Minibinder variants against the YueH-like protein from Jeotgalicoccus

The target is the YueH-like protein from Jeotgalicoccus: MLTQTIKFNGTDCTAYTAKYEDTYIISIPELGFSMQMDSNQSDEEMTEELIMHLFTLLDEDESSYAAEVIQSAIKAEQGDNNGY

The starting minibinder is: MSPAERAALIARIEKLQRRRAGGIAGFEFYVALARRTGSPYAKRRARNYFDVKNYTQALIDRKIAKLEASQ

Predicted structure:
């Protein structure tokens, strides 16, 4: 399970990411946020999924930033940097 | 683009269409709630779901353009 600190205008939230079967489960308890997504998507598609879900709670800039933090952690854990 | 890549792009567009429909439904729900209650919370939620719809529409448009360019 991955944990990442996400900072919103000086406020820290913790994102938790777990892989279960072919699904990533993401939780940000400080926001009351949870989602899941297919792990068999491209980096771009996973980022799009994260942004779409985060938009239900956050504005565009916050959503994009949080999605980048979470996706970067997933990519680093996979050890796959073929960013095509 | 390969036939497999084309099929994956079509499937992605279809998924995005379902997400867009969810954004519209959320928007309509919270607009109705805001009208009934005057709740600032409901107004903010309506705006959030409107943004979901617009974001997914922009993604769909870009991917359709890519699909059409690939012929």
């Amino acid at each position: 399970m991955l944990t990442q600190t996400i900072k919103f205008n000086g406020t820290d939230c913790t994102a938790y990411t777990a892989k279960y079967e072919d699904t990533y489960i993401i939780s940000i308890p400080e926001l009351g946020f949870s989602m899941q997504m297919d792990s068999n998507q491209s980096d771009e598609e996973m980022t799009e999924e994260l942004i779409m879900h985060l938009f239900t709670l956050l504005d565009e800039d916050e959503s994009s930033y949080a999605a980048e933090v979470i996706q970067s952690a997933i990519k680093a854990e996979q050890g796959d940097n073929n960013g095509y | 683009m390969s036939p497999a890549e084309r099929a994956a792009l079509i499937a992605r567009i279809e998924k995005l269409q379902r997400r867009r429909a969810g954004g519209i439904a959320g928007f309509e729900f919270y607009v109705a709630l805001a009208r009934r209650t005057g709740s600032p919370y409901a107004k903010r939620r309506a705006r959030n779901y409107f943004d979901v719809k617009n974001y997914t529409q922009a993604l769909i448009d870009r991917k359709i353009a890519k699909l059409e360019a690939s012929q």

All structures and outcomes described here are model predictions, and none comes from an experiment.

The first variant makes two mutations in helix 1 of the binder, R12H and L16W. R12 forms salt bridges with target E48 and E49 and a hydrogen bond to the E45 backbone, while L16 rests on target M52. Predicted binding remains comparable, so the starting design stays the incumbent, the best so far. H12 hydrogen-bonds to E45 but makes neither salt bridge, and W16 covers E48 as well as M52. Elsewhere, binder V52 gains contact with M52 and binder N48 loses its hydrogen bond to the target backbone. The added packing may offset the lost polar contacts.

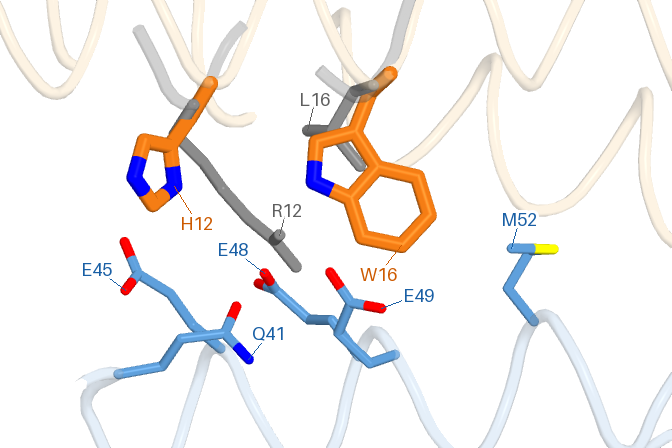
R12H and L16W, with old side chains in gray, new ones in orange, and target Q41, E45, E48, E49 and M52 in blue. In every panel, a dashed line is a polar contact in that particular model; the text goes by what most predictions agree on, which may be fewer bonds.

L16I in helix 1 is paired with Y55W in helix 2. Both original residues touch target M52, and Y55 also lies against target I51 and F55. This variant is predicted to show weaker binding than the incumbent. I16 only grazes M52, whereas W55 keeps the tyrosine's partners and adds target E48. Looser packing by the β-branched isoleucine is a plausible cause, though the bulkier indole could also contribute.

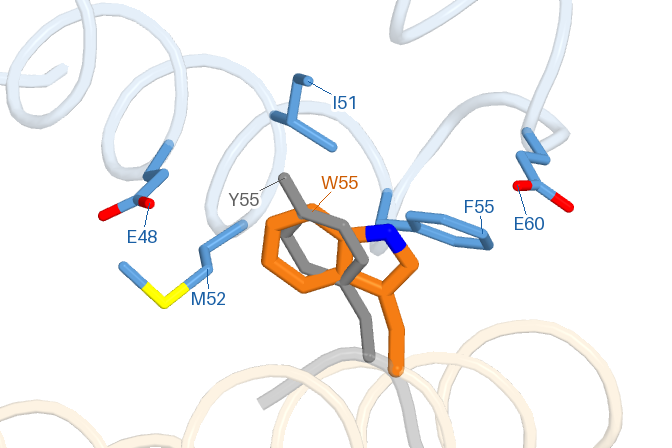
Y55W with target E48, I51, M52, F55 and E60.

D51L replaces a helix 2 aspartate that sits against target F55. The binder carrying it is predicted to match the incumbent. L51 keeps that contact and also reaches target D59 and E60. Leucine should suit an aromatic neighbor, but placing it beside two carboxylates may cancel the benefit.

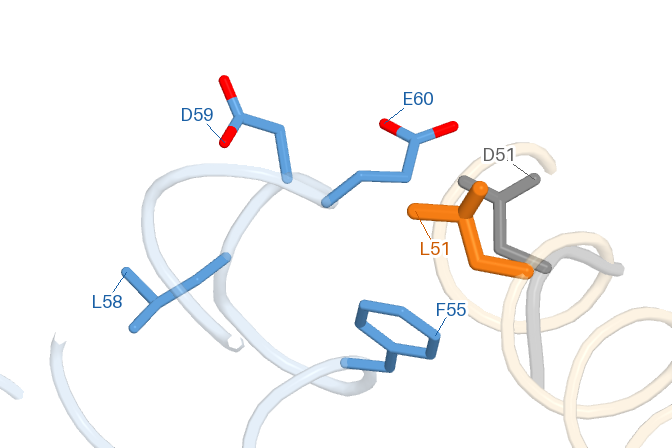
D51L with target F55, L58, D59 and E60.

K15R and D51I alter one residue in each helix. K15 forms a salt bridge with target E49, and D51 touches target F55. Predicted binding deteriorates. The variant cannot be placed reliably on the target, so contacts offer no explanation. Arginine keeps the charge but changes its reach, and isoleucine suits a helix less well than leucine does; either could matter.

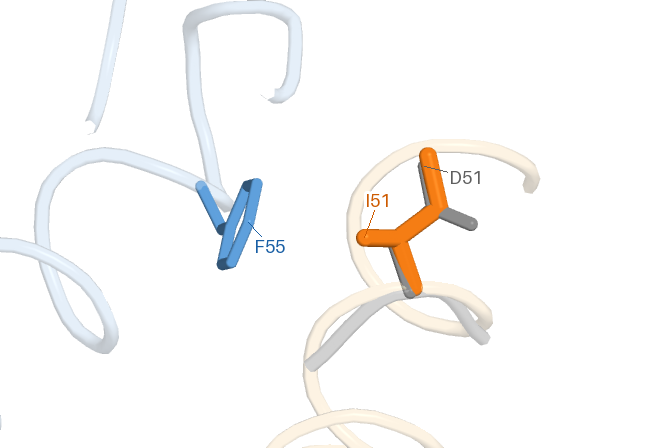
D51I beside target F55.

N48D changes a helix 2 asparagine that lies against target T56 and hydrogen-bonds to its backbone. The variant is expected to bind far more weakly than the incumbent, and its modelled position is uncertain. Aspartate has nearly the same shape, but it cannot donate a side-chain hydrogen bond and brings negative charge to an acidic target. The charge may be an important part of the cost, since the first variant loses this hydrogen bond without falling behind.

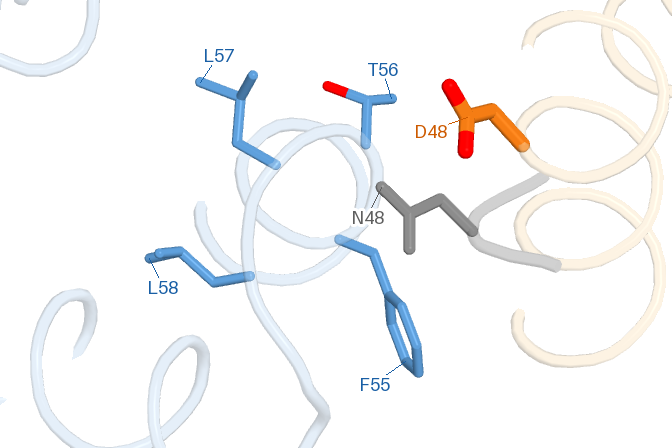
N48D with target F55, T56, L57 and L58.

N48E and Y55R come together in helix 2, where N48 bonds to the backbone of target T56 and Y55 covers target I51, M52 and F55. In the prediction, this binder underperforms the incumbent by a wide margin, with no dependable bound structure. An acid at position 48 probably repeats the problem of N48D, and arginine may be a poor cover for a hydrophobic patch, but the two effects cannot be separated.

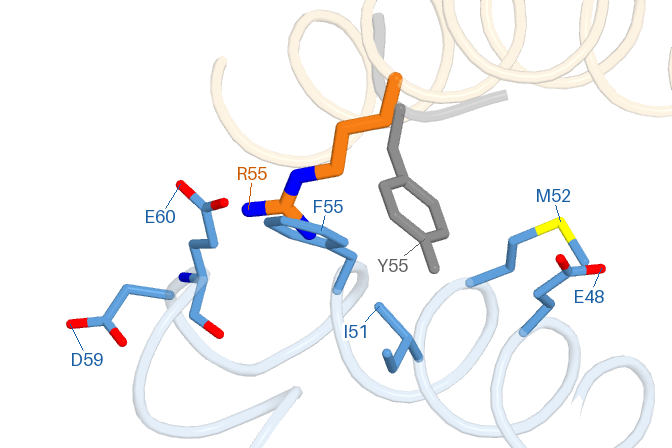
Y55R, with the variant laid onto the earlier design's pose, near target E48, I51, M52, F55, D59 and E60.

R45Q and T56I also both lie in helix 2. Binder R45 hydrogen-bonds to the backbone of target T56, and the binder's own T56 touches target M52. Computed binding deteriorates, and the new contacts cannot be assigned with confidence. Losing a long, positive hydrogen-bond donor could hurt against this acidic surface, although T56I may share the responsibility.

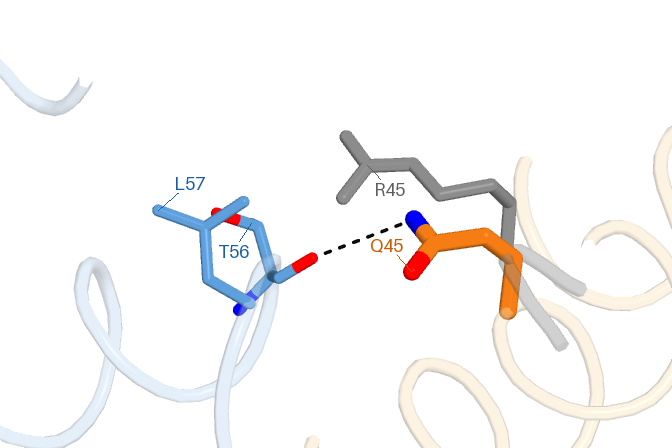
R45Q with target T56 and L57.

L59T shortens a helix 2 side chain that leans on target E48. The variant is expected to show weaker binding than the incumbent. The model settles on no clear arrangement of the complex. Threonine is smaller, more polar and less favorable in a helix, so it may give up both packing and local stability.

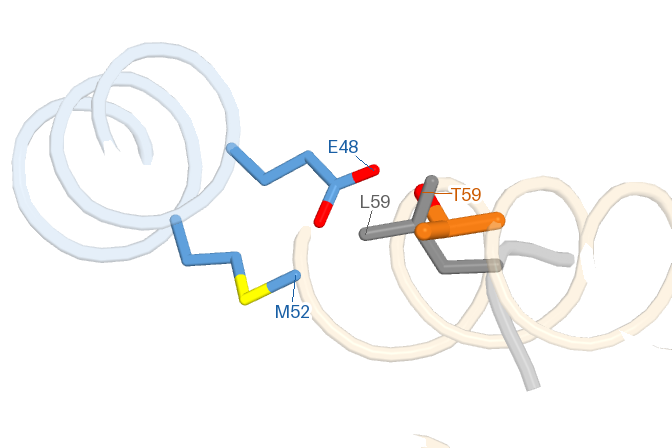
L59T with target E48 and M52.

K63E reverses the charge of a lysine near the end of helix 2 that forms a salt bridge with target E48. This binder is predicted to underperform the incumbent. Its placement is unreliable, but the likely reason is electrostatic: a carboxylate would repel the glutamate that the lysine attracts.

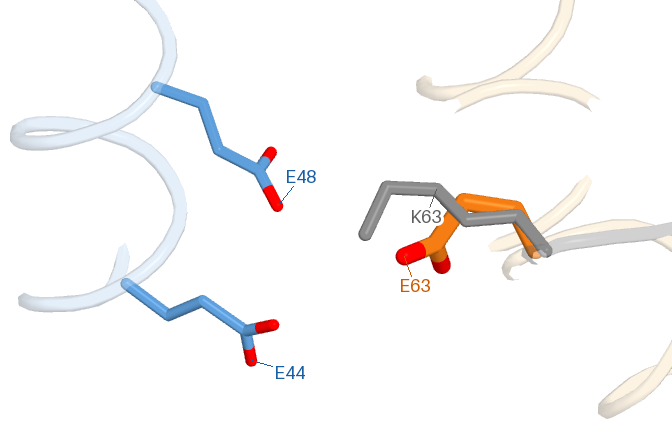
K63E, with the variant laid onto the earlier design's pose, near target E44 and E48.

R19F in helix 1 is combined with A58R in helix 2. R19 forms a salt bridge with target E49 and lies along target M52 and H53, while A58 has no consistent contact. Predicted binding improves greatly, and this variant becomes the incumbent, carrying both mutations forward. F19 gives up the salt bridge but stays against M52 and H53, and R58 just brushes target E60. Binder R44 also gains a salt bridge with target E62, and binder V52 meets target T56. An aromatic ring probably fits the methionine and histidine surface better than a flexible, charged chain, though this pair alone cannot apportion the credit.

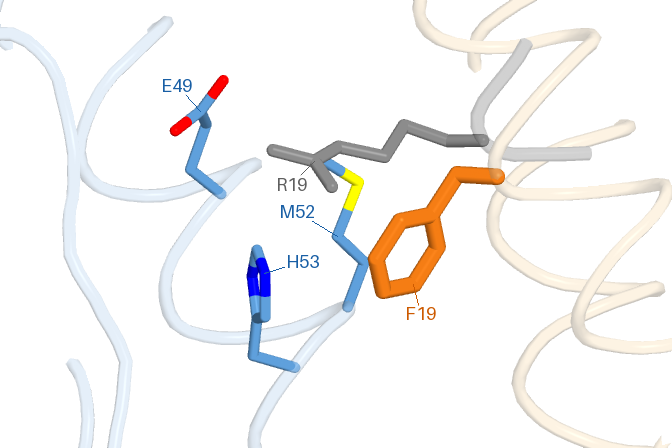
R19F with target E49, M52 and H53.

R12Q and N48L change a polar residue in each helix. In the new incumbent, R12 forms salt bridges with target E48 and E49 and hydrogen-bonds to Q41 and the E45 backbone. N48 bonds to the backbone of target F55 and L58 and touches target T56 and L57. The variant is expected to bind far more weakly than the incumbent. Q12 contacts only E45, and L48 touches only L57. Binder R44 gains a hydrogen bond to the L57 backbone, while binder V52 leaves target T56. Stripping polar contacts from two sites at once probably explains the drop.

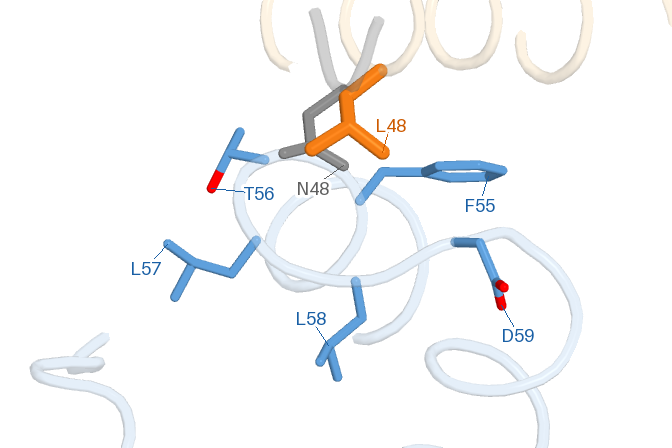
N48L with target F55, T56, L57, L58 and D59.

N48E and D51L sit about a turn apart in helix 2, where N48 bonds to the target backbone and D51 rests on target F55. The binder carrying both is predicted to fall far short of the incumbent, and no trustworthy complex emerges. D51L alone makes little difference in the starting design, so suspicion falls on N48E, in line with the other variants that put an acid there.

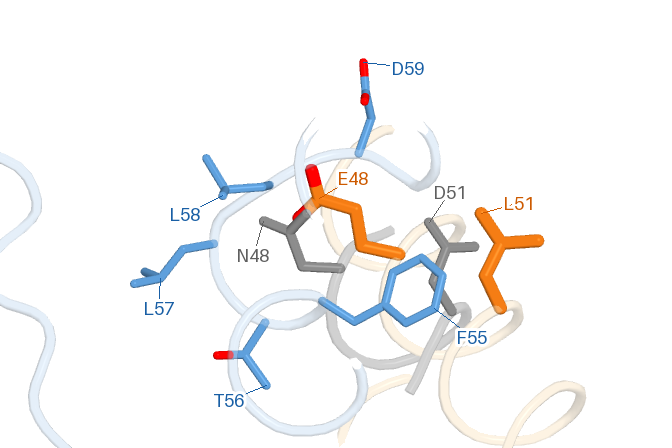
N48E and D51L with target F55, T56, L57, L58 and D59.

G23F adds a side chain at a helix 1 glycine that has no stable contact with the target. Modelled binding improves greatly, and the variant becomes the incumbent, adding G23F to R19F and A58R. F23 lies against target M52 and T56. Binder F19, R45 and V52 gain contacts with target E49, L57 and M52, respectively, while binder R44 loses its salt bridge and V52 loses target T56. The ring likely fills space left empty by glycine and extends the hydrophobic cover around M52. Replacing glycine may also steady the helix.

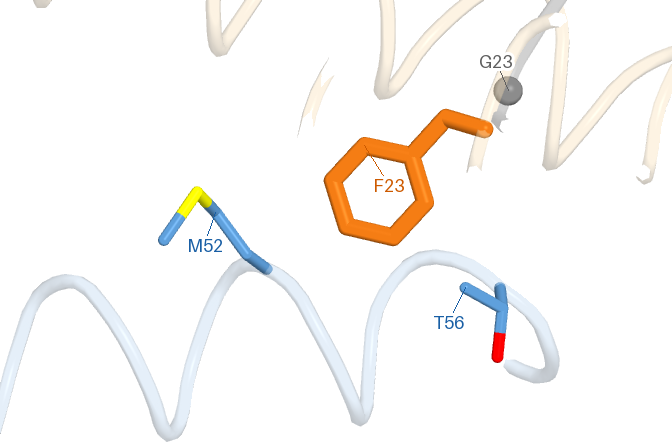
G23F with target M52 and T56.

Y55F removes the hydroxyl from the helix 2 tyrosine that covers target I51, M52 and F55. The variant is expected to bind on par with the incumbent, which is retained. The phenylalanine keeps the same partners, suggesting that the ring does the work and the hydroxyl adds little.

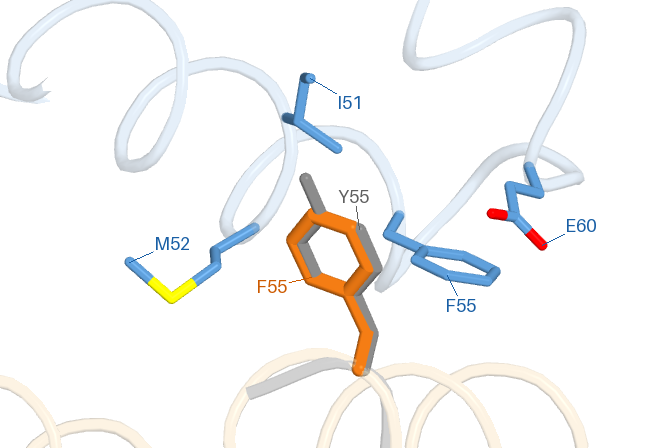
Y55F with target I51, M52, F55 and E60.

D51A trims the helix 2 aspartate beside target F55 to a methyl group. This binder matches the incumbent in predicted binding, and the mutation is not kept. A51 still touches F55. Together with D51L, this suggests that the position needs neither a charge nor a large side chain.

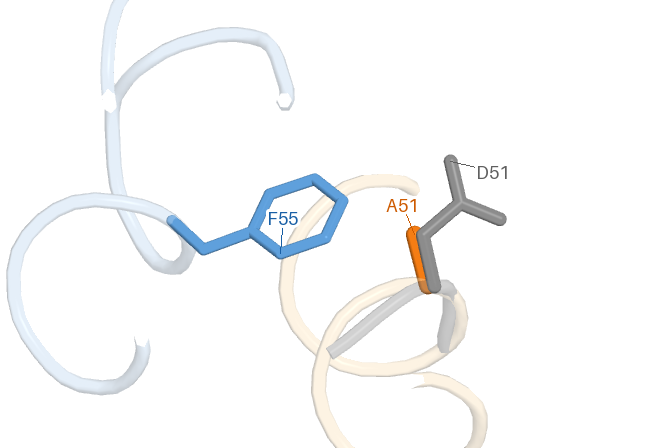
D51A beside target F55.

D51A is next combined with K63R, further along helix 2. In the incumbent, D51 touches target F55 and K63 forms salt bridges with target E44 and E48. Predicted binding remains comparable, and the incumbent stands. A51 stays against F55, R63 pairs only with E48, and binder N48 gains a hydrogen bond to the backbone of target L58. Set beside K63E, this suggests that the sign of the charge matters more than which basic residue supplies it.

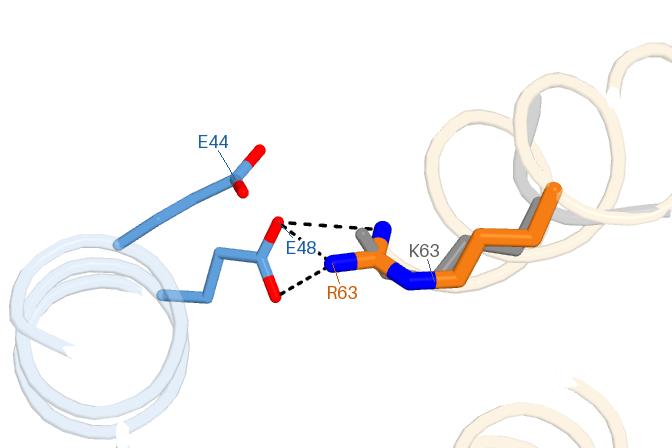
K63R with target E44 and E48.

R58L replaces the helix 2 arginine that now forms a salt bridge with target E60. The variant is expected to bind about as well as the incumbent, so R58 stays. L58 makes no lasting contact with the target. The salt bridge therefore seems dispensable, which points to R19F as the main source of the earlier paired gain, although R19F is never tested alone.

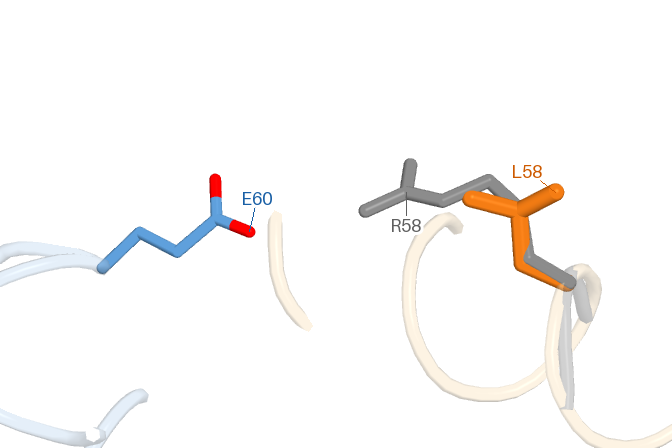
R58L beside target E60.

The best design overall carries R19F, G23F and A58R. Its interface is modelled with confidence, and it is predicted to bind far better than the starting design: MSPAERAALIARIEKLQRFRAGFIAGFEFYVALARRTGSPYAKRRARNYFDVKNYTQRLIDRKIAKLEASQ

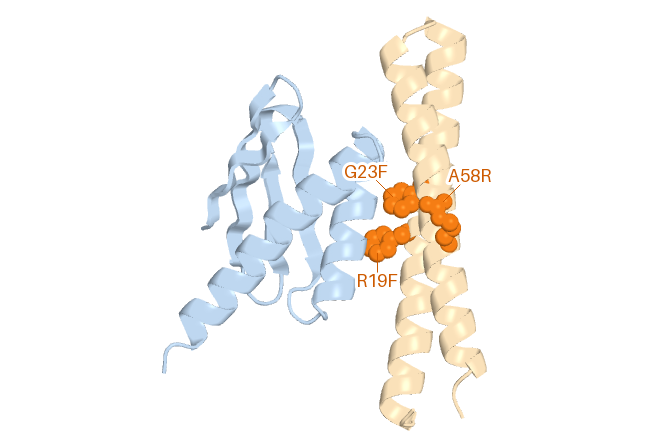
The whole final complex, with the target in pale blue, the binder in pale orange, and side chains that differ from the start as orange spheres.

Against this target, the predictions favor a hydrophobic center built around target M52 and its neighbors I51, H53, F55 and T56. The best binder brings phenylalanines to positions 19 and 23, with the clearest evidence for 23, and an aromatic ring to position 55, where tyrosine and phenylalanine serve equally. Binder L16, V52, T56 and L59 complete the cover over M52.

Around that center, the predictions favor hydrogen-bond donors and positive charge. Binder N48 and R45 reach the target backbone around T56, while binder R12, K15 and a lysine or arginine at 63 face the acidic patch of target E44, E48 and E49. Binder position 51 tolerates aspartate, alanine or leucine, and position 58 tolerates arginine or leucine. The changes to avoid are replacing N48, particularly with an acid, reversing the charge at 63, and shrinking L59 to threonine. The pairs L16I with Y55W, K15R with D51I, and R45Q with T56I are also predicted to weaken binding, though which member is responsible remains open.